# Nanobody substitutions against a RelE/ParE family toxin

The target was a bacterial toxin of the RelE/ParE family, part of a type II toxin-antitoxin system.

Target sequence: MEITWSPQSLEDIENIGDYIAQDSPSDAQNFITKLIDSTQRLKEFPQSGHLVEENPMFRQLICQGYRIIYYLSENEVNIITVLCPGQLTKI

The binder was a nanobody of 117 residues, numbered here sequentially along the chain rather than by an antibody scheme.

Starting nanobody: EVQLVESGGGLVQPGGSLRLSCAASGGDLSKFILGWFRQAPGKEREFVAAISQKYGITAYADSVKGRFTISADNSKNTAYLQMNSLKPEDTAVYYCAKYRRGGNYDWGQGTLVTVSS

Predicted structure:
Amino acid sequence: MEITWSPQSLEDIENIGDYIAQDSPSDAQNFITKLIDSTQRLKEFPQSGHLVEENPMFRQLICQGYRIIYYLSENEVNIITVLCPGQLTKI
Amino acid sequence: EVQLVESGGGLVQPGGSLRLSCAASGGDLSKFILGWFRQAPGKEREFVAAISQKYGITAYADSVKGRFTISADNSKNTAYLQMNSLKPEDTAVYYCAKYRRGGNYDWGQGTLVTVSS
């Protein structure tokens, strides 16, 4: 399956990266790369994420406390947002 | 302050192709999310595509997936929107935009695309 990012998820990634980069630009790049890489397994195992308790049409991966929220369509894994640790789910 | 100038709009027949350009100045295109939006007469401005070169990811609206491709050429500090298989519903003013925090954008002036027989 192919991975697609929503515009909101790009904004979330950019905002997370900028937040970390205030302390360490290299740590920001390394973490965001790791976060994006953690989604690649969904190409072969799209159902490997846990169902989101608040709305089970969505699934999630967790990368160092960040929640990557996605849903499945016919040929796509659709990443809709990335939530910071402790951020409430509003999907 | 980053300045964005769109070009490449015009009149094209259904099924045709166009490539839009967005030349950036006063800032490095590779360091911010660049997006394309469009606004048809009487409609709200809507998202089309975005690219984050910093993190190597792209996003597309469902209505353009498989037909439009966003790209960038850092040697020219310019982003592109390749539009293939154009439809009458793609008729709009297309805007290039730099993402700012809080869902705000710095907008270009726009370029008109008309898809009609």

The site on the toxin took in a helix running from P7 to D18, a second helical stretch bearing Q29, I32 and I36, and strand residues including T4, W5 and E76. It offered both hydrocarbon surface and acidic side chains. Every structure and binding effect described here is a computational prediction, not a measurement.

## CDR2 beside the toxin's W5 and L10

The first step was I57T. In the nanobody's CDR2, I57 lay against the toxin's W5, L10, I13 and I36. The variant was predicted to be a far weaker binder than the starting design. It could not be placed on the toxin with confidence. Threonine is smaller and carries a hydroxyl, which probably suited this hydrophobic patch poorly.

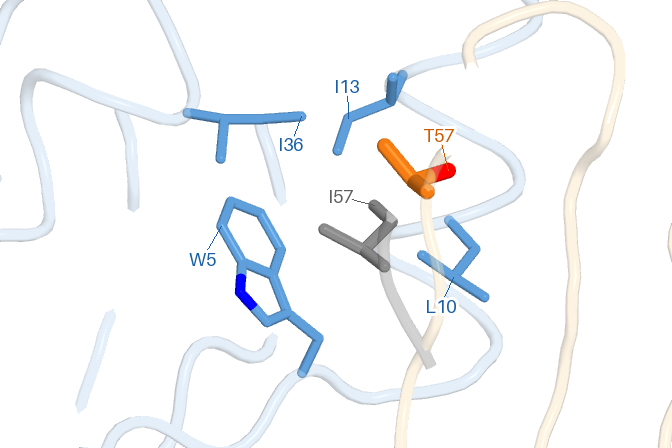
I57T beside the toxin's W5, L10, I13 and I36, with the old side chain in gray, the new one in orange and toxin residues in blue. Each close-up shows one of several predicted models, with close polar atoms joined by dashes; the text counts only contacts that most of the models share.

A59V enlarged a CDR2 residue that rested on the toxin's S6, P7 and L10. The modelled grip was about as tight as before, and A59 stayed. Valine kept those neighbors and also reached W5, so there seemed to be room for a slightly larger group but no reward for it.

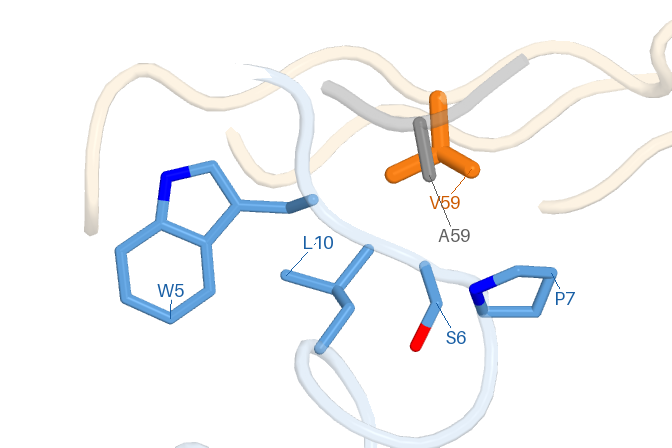
A59V with the toxin's W5, S6, P7 and L10.

## The loops around the toxin's E11 and E14

F32L altered a CDR1 residue that only grazed the toxin's E14. Built from the starting design, this variant was by far the weaker binder in the prediction. Leucine made no lasting contact with the toxin, and the contacts do not explain so large a loss. The phenylalanine may have supported the shape of the loops.

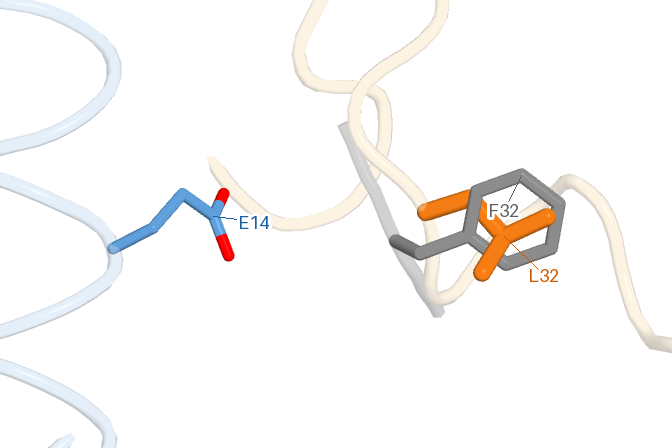
F32L near the toxin's E14.

I51F/G103K changed a CDR2 residue that brushed the toxin's L10 and a CDR3 residue that brushed E11. Predicted binding was essentially no different, and neither substitution was kept. F51 remained marginal, while K103 formed a hydrogen bond to the toxin's Q8 and a salt bridge with E11. Such pairs may gain little over contact with water, although the two substitutions could also have offset each other.

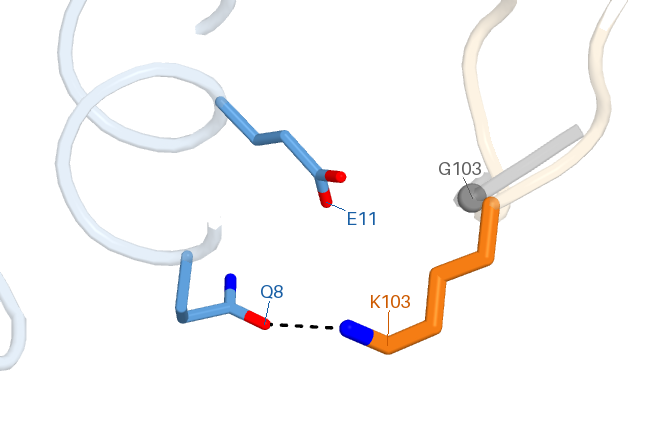
G103K with the toxin's Q8 and E11.

S52L replaced a CDR2 serine that made only slight contact with the toxin's L10 and E14. The computed grip was tighter than before, and this became the best design so far. Leucine settled against L10, I13 and E14, and the nanobody's I33 gained contact with E11. Filling space along the helix with hydrocarbon probably outweighed the hydrogen bonds lost from the nanobody's Y99 and Y105.

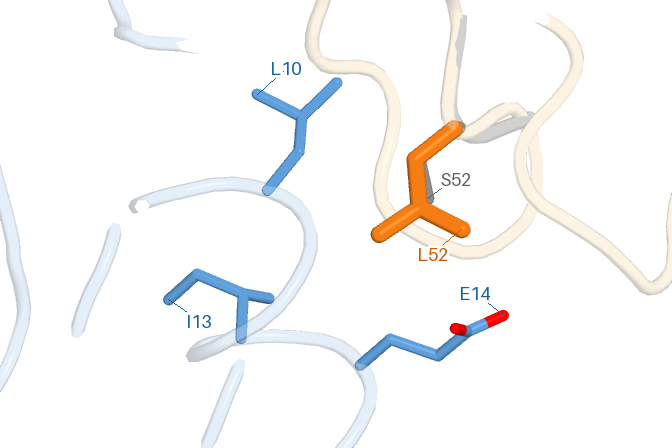
S52L with the toxin's L10, I13 and E14.

F32W/L52H changed both the phenylalanine at the edge of the toxin's E14 and the new leucine against L10, I13 and E14. Built from the S52L design, it was predicted to be much the weaker binder. W32 had no consistent toxin contact, and H52 hydrogen-bonded to E14 but no longer covered I13. Either a polar ring on hydrophobic surface or a disturbed CDR1 could have been responsible.

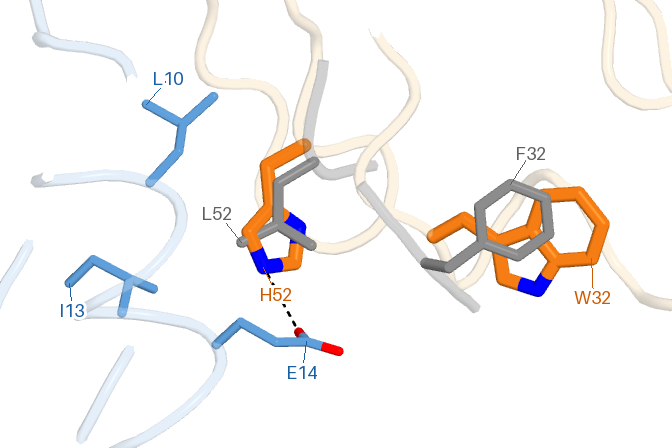
F32W/L52H with the toxin's L10, I13 and E14.

## CDR2 across the two toxin helices

Y55W/T58I changed two CDR2 residues: Y55 lay on the toxin's I13, Q29 and I32, while T58 skimmed W5 and L10. The variant was modelled as a weaker binder than the best design so far. Tryptophan extended to I36 and I58 stayed peripheral, but the nanobody's L52 lost I13 and its I57 lost I36. The larger ring may have displaced its neighbors, though T58I could have contributed.

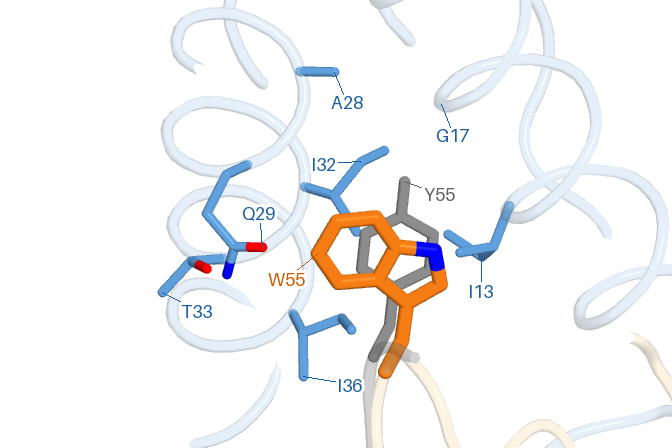
Y55W among the toxin's I13, Q29, I32 and I36.

Y55I put a branched aliphatic side chain in place of the same ring over the toxin's I13, Q29 and I32. The predicted grip was far looser. No reliable bound arrangement emerged, suggesting that hydrophobicity could not substitute for tyrosine's reach and flat shape.

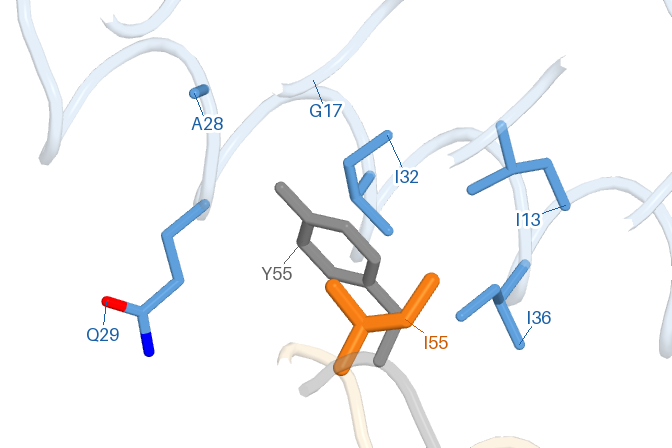
Y55I near the toxin's I13, Q29, I32 and I36.

Y55G removed the side chain from that spot altogether. Set against the S52L design, it was computed to be the far weaker binder. Its position on the toxin was also uncertain, as might be expected if the ring anchored CDR2 between the helices.

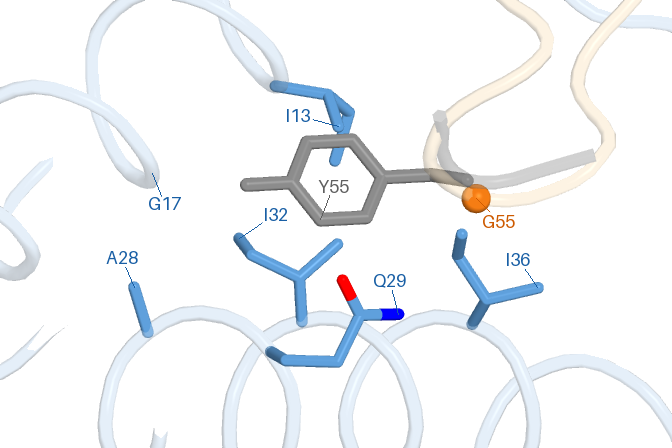
Y55G laid onto the earlier design's pose, near the toxin's I13, Q29, I32 and I36.

F32Y/Y55F added a hydroxyl to the ring bordering the toxin's E14 and took one from the ring on I13, Q29 and I32. The variant was predicted to bind much more weakly than the best design so far. Y32 found no stable contact, while F55 lay on I32 and I36 and left I13, as did the nanobody's L52 and I57. The hydroxyl of Y55 may have helped position the loop, but position 32 had already proved sensitive, so the cause remained open.

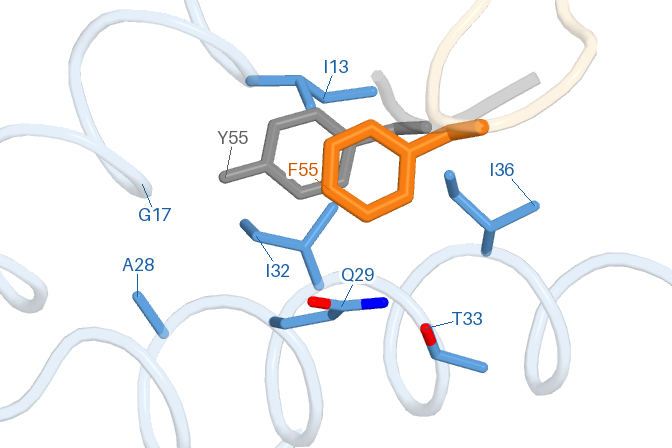
Y55F among the toxin's I13, Q29, I32 and I36.

## The hydrophobic patch and its borders

K31S/I57L paired a CDR1 residue that hardly met the toxin's E14 with the isoleucine on W5, L10, I13 and I36. The modelled grip was tighter, and both substitutions joined S52L in the best design so far. S31 stayed at the margin, and L57 touched the same residues as isoleucine had. Leucine's different branching may have fitted the patch better, but the contacts did not show why, and K31S may have shared the credit.

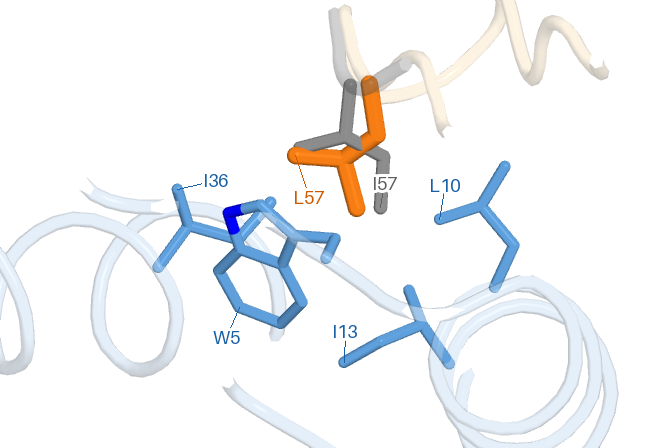
I57L with the toxin's W5, L10, I13 and I36.

L57V/Y99N shortened that leucine and replaced a CDR3 tyrosine resting on the toxin's E11. Made from K31S/S52L/I57L, it was the weaker binder in the prediction. V57 fell short of I13, the nanobody's L52 also lost I13, and N99 scarcely reached E11. Thinner packing was a plausible cause, though it could not be assigned to one position.

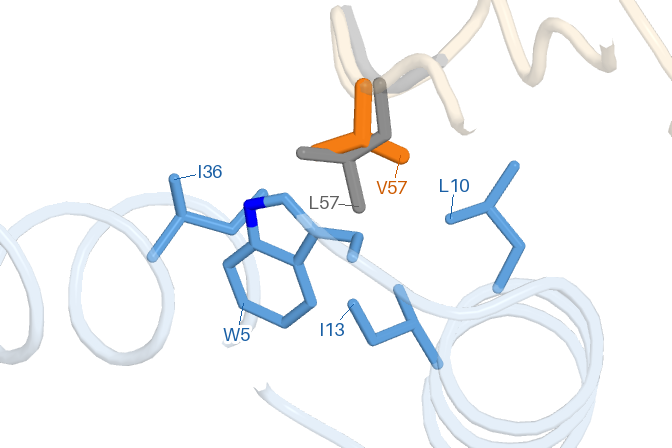
L57V with the toxin's W5, L10, I13 and I36.

## CDR1 and CDR2 along the toxin's first helix

I33R/A59K introduced two positive charges. In CDR1, I33 lay against the toxin's L10, E11 and E14 and made a backbone hydrogen bond to E14, while A59 sat on S6, P7 and L10. The variant was computed to be a far weaker binder than the best design so far. R33 added a salt bridge with E14, but K59 kept only P7, and the nanobody's F47, L52 and Y99 lost packing contacts. Long charged side chains probably disrupted the close fit around L10.

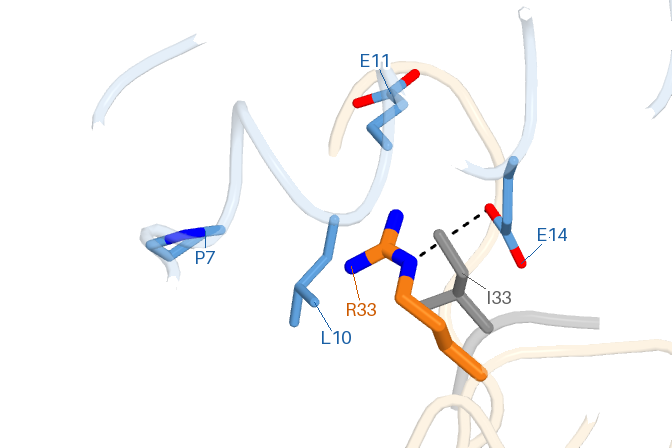
I33R with the toxin's P7, L10, E11 and E14.

I33T placed a smaller, polar residue at the same position over the toxin's L10, E11 and E14. The predicted grip was neither tighter nor looser, and I33 was retained. Threonine kept L10 and the backbone hydrogen bond, and added another hydrogen bond to E14. This may have compensated for reduced packing where hydrophobic surface met acidic surface.

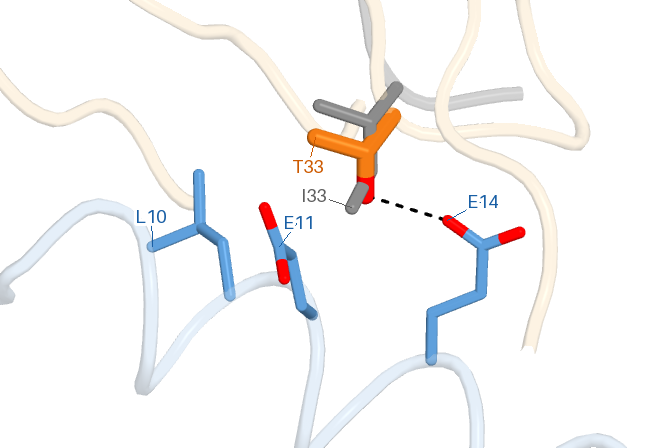
I33T with the toxin's L10, E11 and E14.

## The polar rim around the toxin's N15 and D18

K54Y replaced a CDR2 lysine that formed a salt bridge with the toxin's D18. Relative to the best design so far, it was modelled as the weaker binder. Tyrosine instead leaned on the toxin's Q29 and hydrogen-bonded to it. Losing a flexible, positive side chain near an acidic helix may have cost more than these contacts returned.

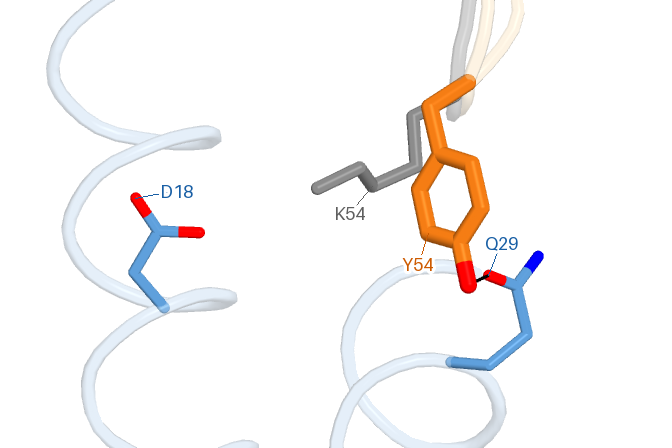
K54Y with the toxin's D18 and Q29.

R101Y changed a CDR3 arginine that lay against the toxin's D18 and formed a salt bridge with it. The variant was predicted to bind about as well as the best design so far, which stayed unchanged. Y101 rested on the toxin's N15, and the nanobody's Y99 gained contacts there too. The salt bridge appeared to be replaceable.

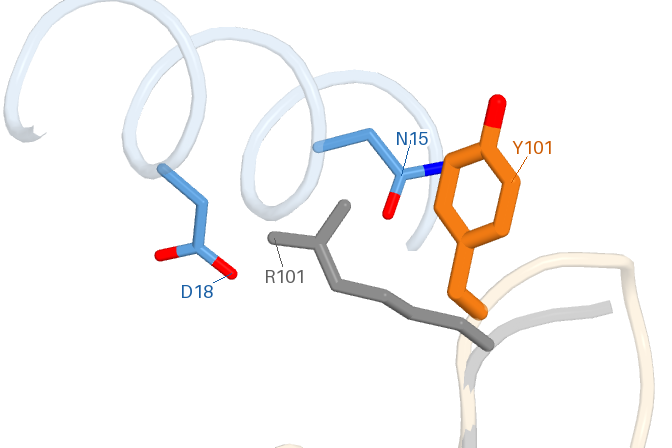
R101Y with the toxin's N15 and D18.

Y99R exchanged the CDR3 ring on the toxin's E11 for a positive side chain. The computed grip was much the same as before, and Y99 stayed. Arginine made salt bridges with E11 and E14 and a hydrogen bond to N15, while the nanobody's K54 lost its bridge to D18. Polar contacts seemed to have been traded without net gain.

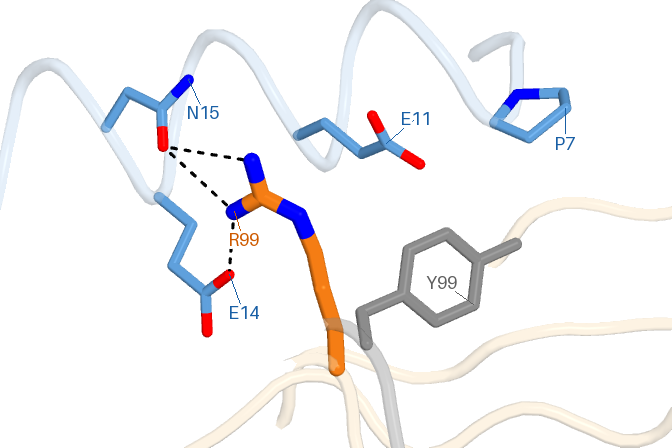
Y99R with the toxin's E11, E14 and N15.

K54R kept the charge of the lysine paired with the toxin's D18. Built from the best design so far, it was predicted to be neither stronger nor weaker, and was not adopted. R54 lost the salt bridge and only brushed Q29. Taken with K54Y, this suggested that positive charge in the area mattered more than that particular pairing.

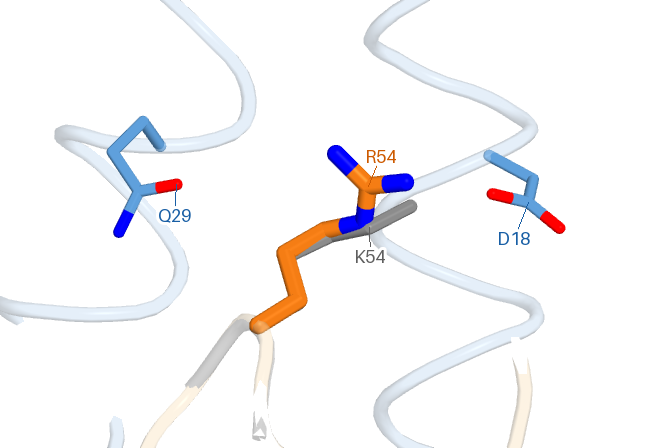
K54R with the toxin's D18 and Q29.

## The surface from the toxin's T4 to E14

I33R/A59F altered the isoleucine on the toxin's L10, E11 and E14 and the alanine on S6, P7 and L10. The variant was modelled as a much weaker binder than the best design so far. R33 formed a salt bridge with E14 but lost the backbone hydrogen bond, and F59 spread onto T4 and W5 while leaving L10. Arginine at 33, bulk at 59, or both may have spoiled the fit, since neither was tried alone.

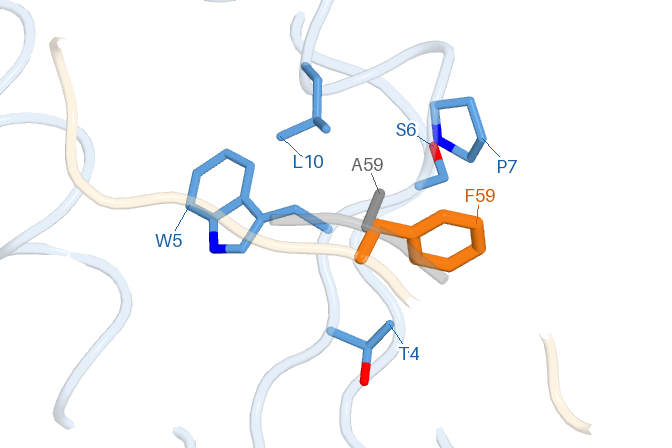
A59F with the toxin's T4, W5, S6, P7 and L10.

## What the toxin wanted from a binder

The best design overall was K31S/S52L/I57L. It was predicted to bind far more strongly than the starting nanobody, with a confidently modelled interface.

Final nanobody: EVQLVESGGGLVQPGGSLRLSCAASGGDLSSFILGWFRQAPGKEREFVAAILQKYGLTAYADSVKGRFTISADNSKNTAYLQMNSLKPEDTAVYYCAKYRRGGNYDWGQGTLVTVSS

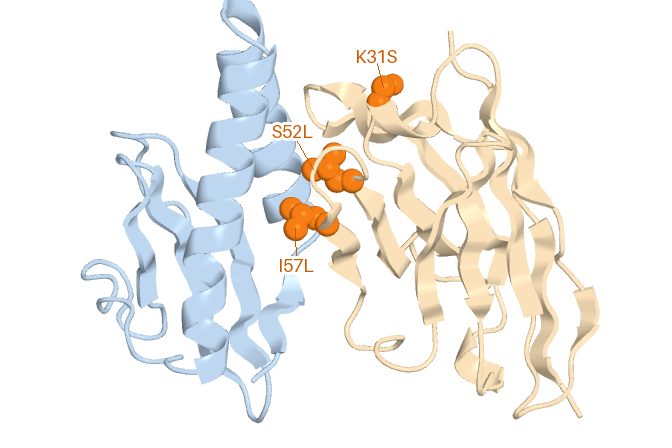
The whole final complex, with the toxin in pale blue, the nanobody in pale orange and the side chains that differ from the start as orange spheres.

The predictions favored close hydrophobic packing by CDR2 over the toxin's W5, L10, I13, I32 and I36. Nanobody positions 52, 55 and 57 carried this core, with leucine at 52, tyrosine at 55 and a nonpolar side chain long enough to reach I13 at 57, where leucine did best in company with K31S. Around the core, they favored a small residue at 59, isoleucine or threonine at 33, and a positive side chain at 54. Phenylalanine at 32 was worth preserving despite its slight contact.

CDR3 was more permissive, accepting tyrosine or arginine at either 99 or 101, and added salt bridges to the toxin's E11 and E14 never came with a predicted gain. The predictions argued against shortening 57 or making it polar, removing the ring at 55, and combining arginine at 33 with a large residue at 59. New polar contacts did not make up for weakened packing on the toxin's L10 and I13.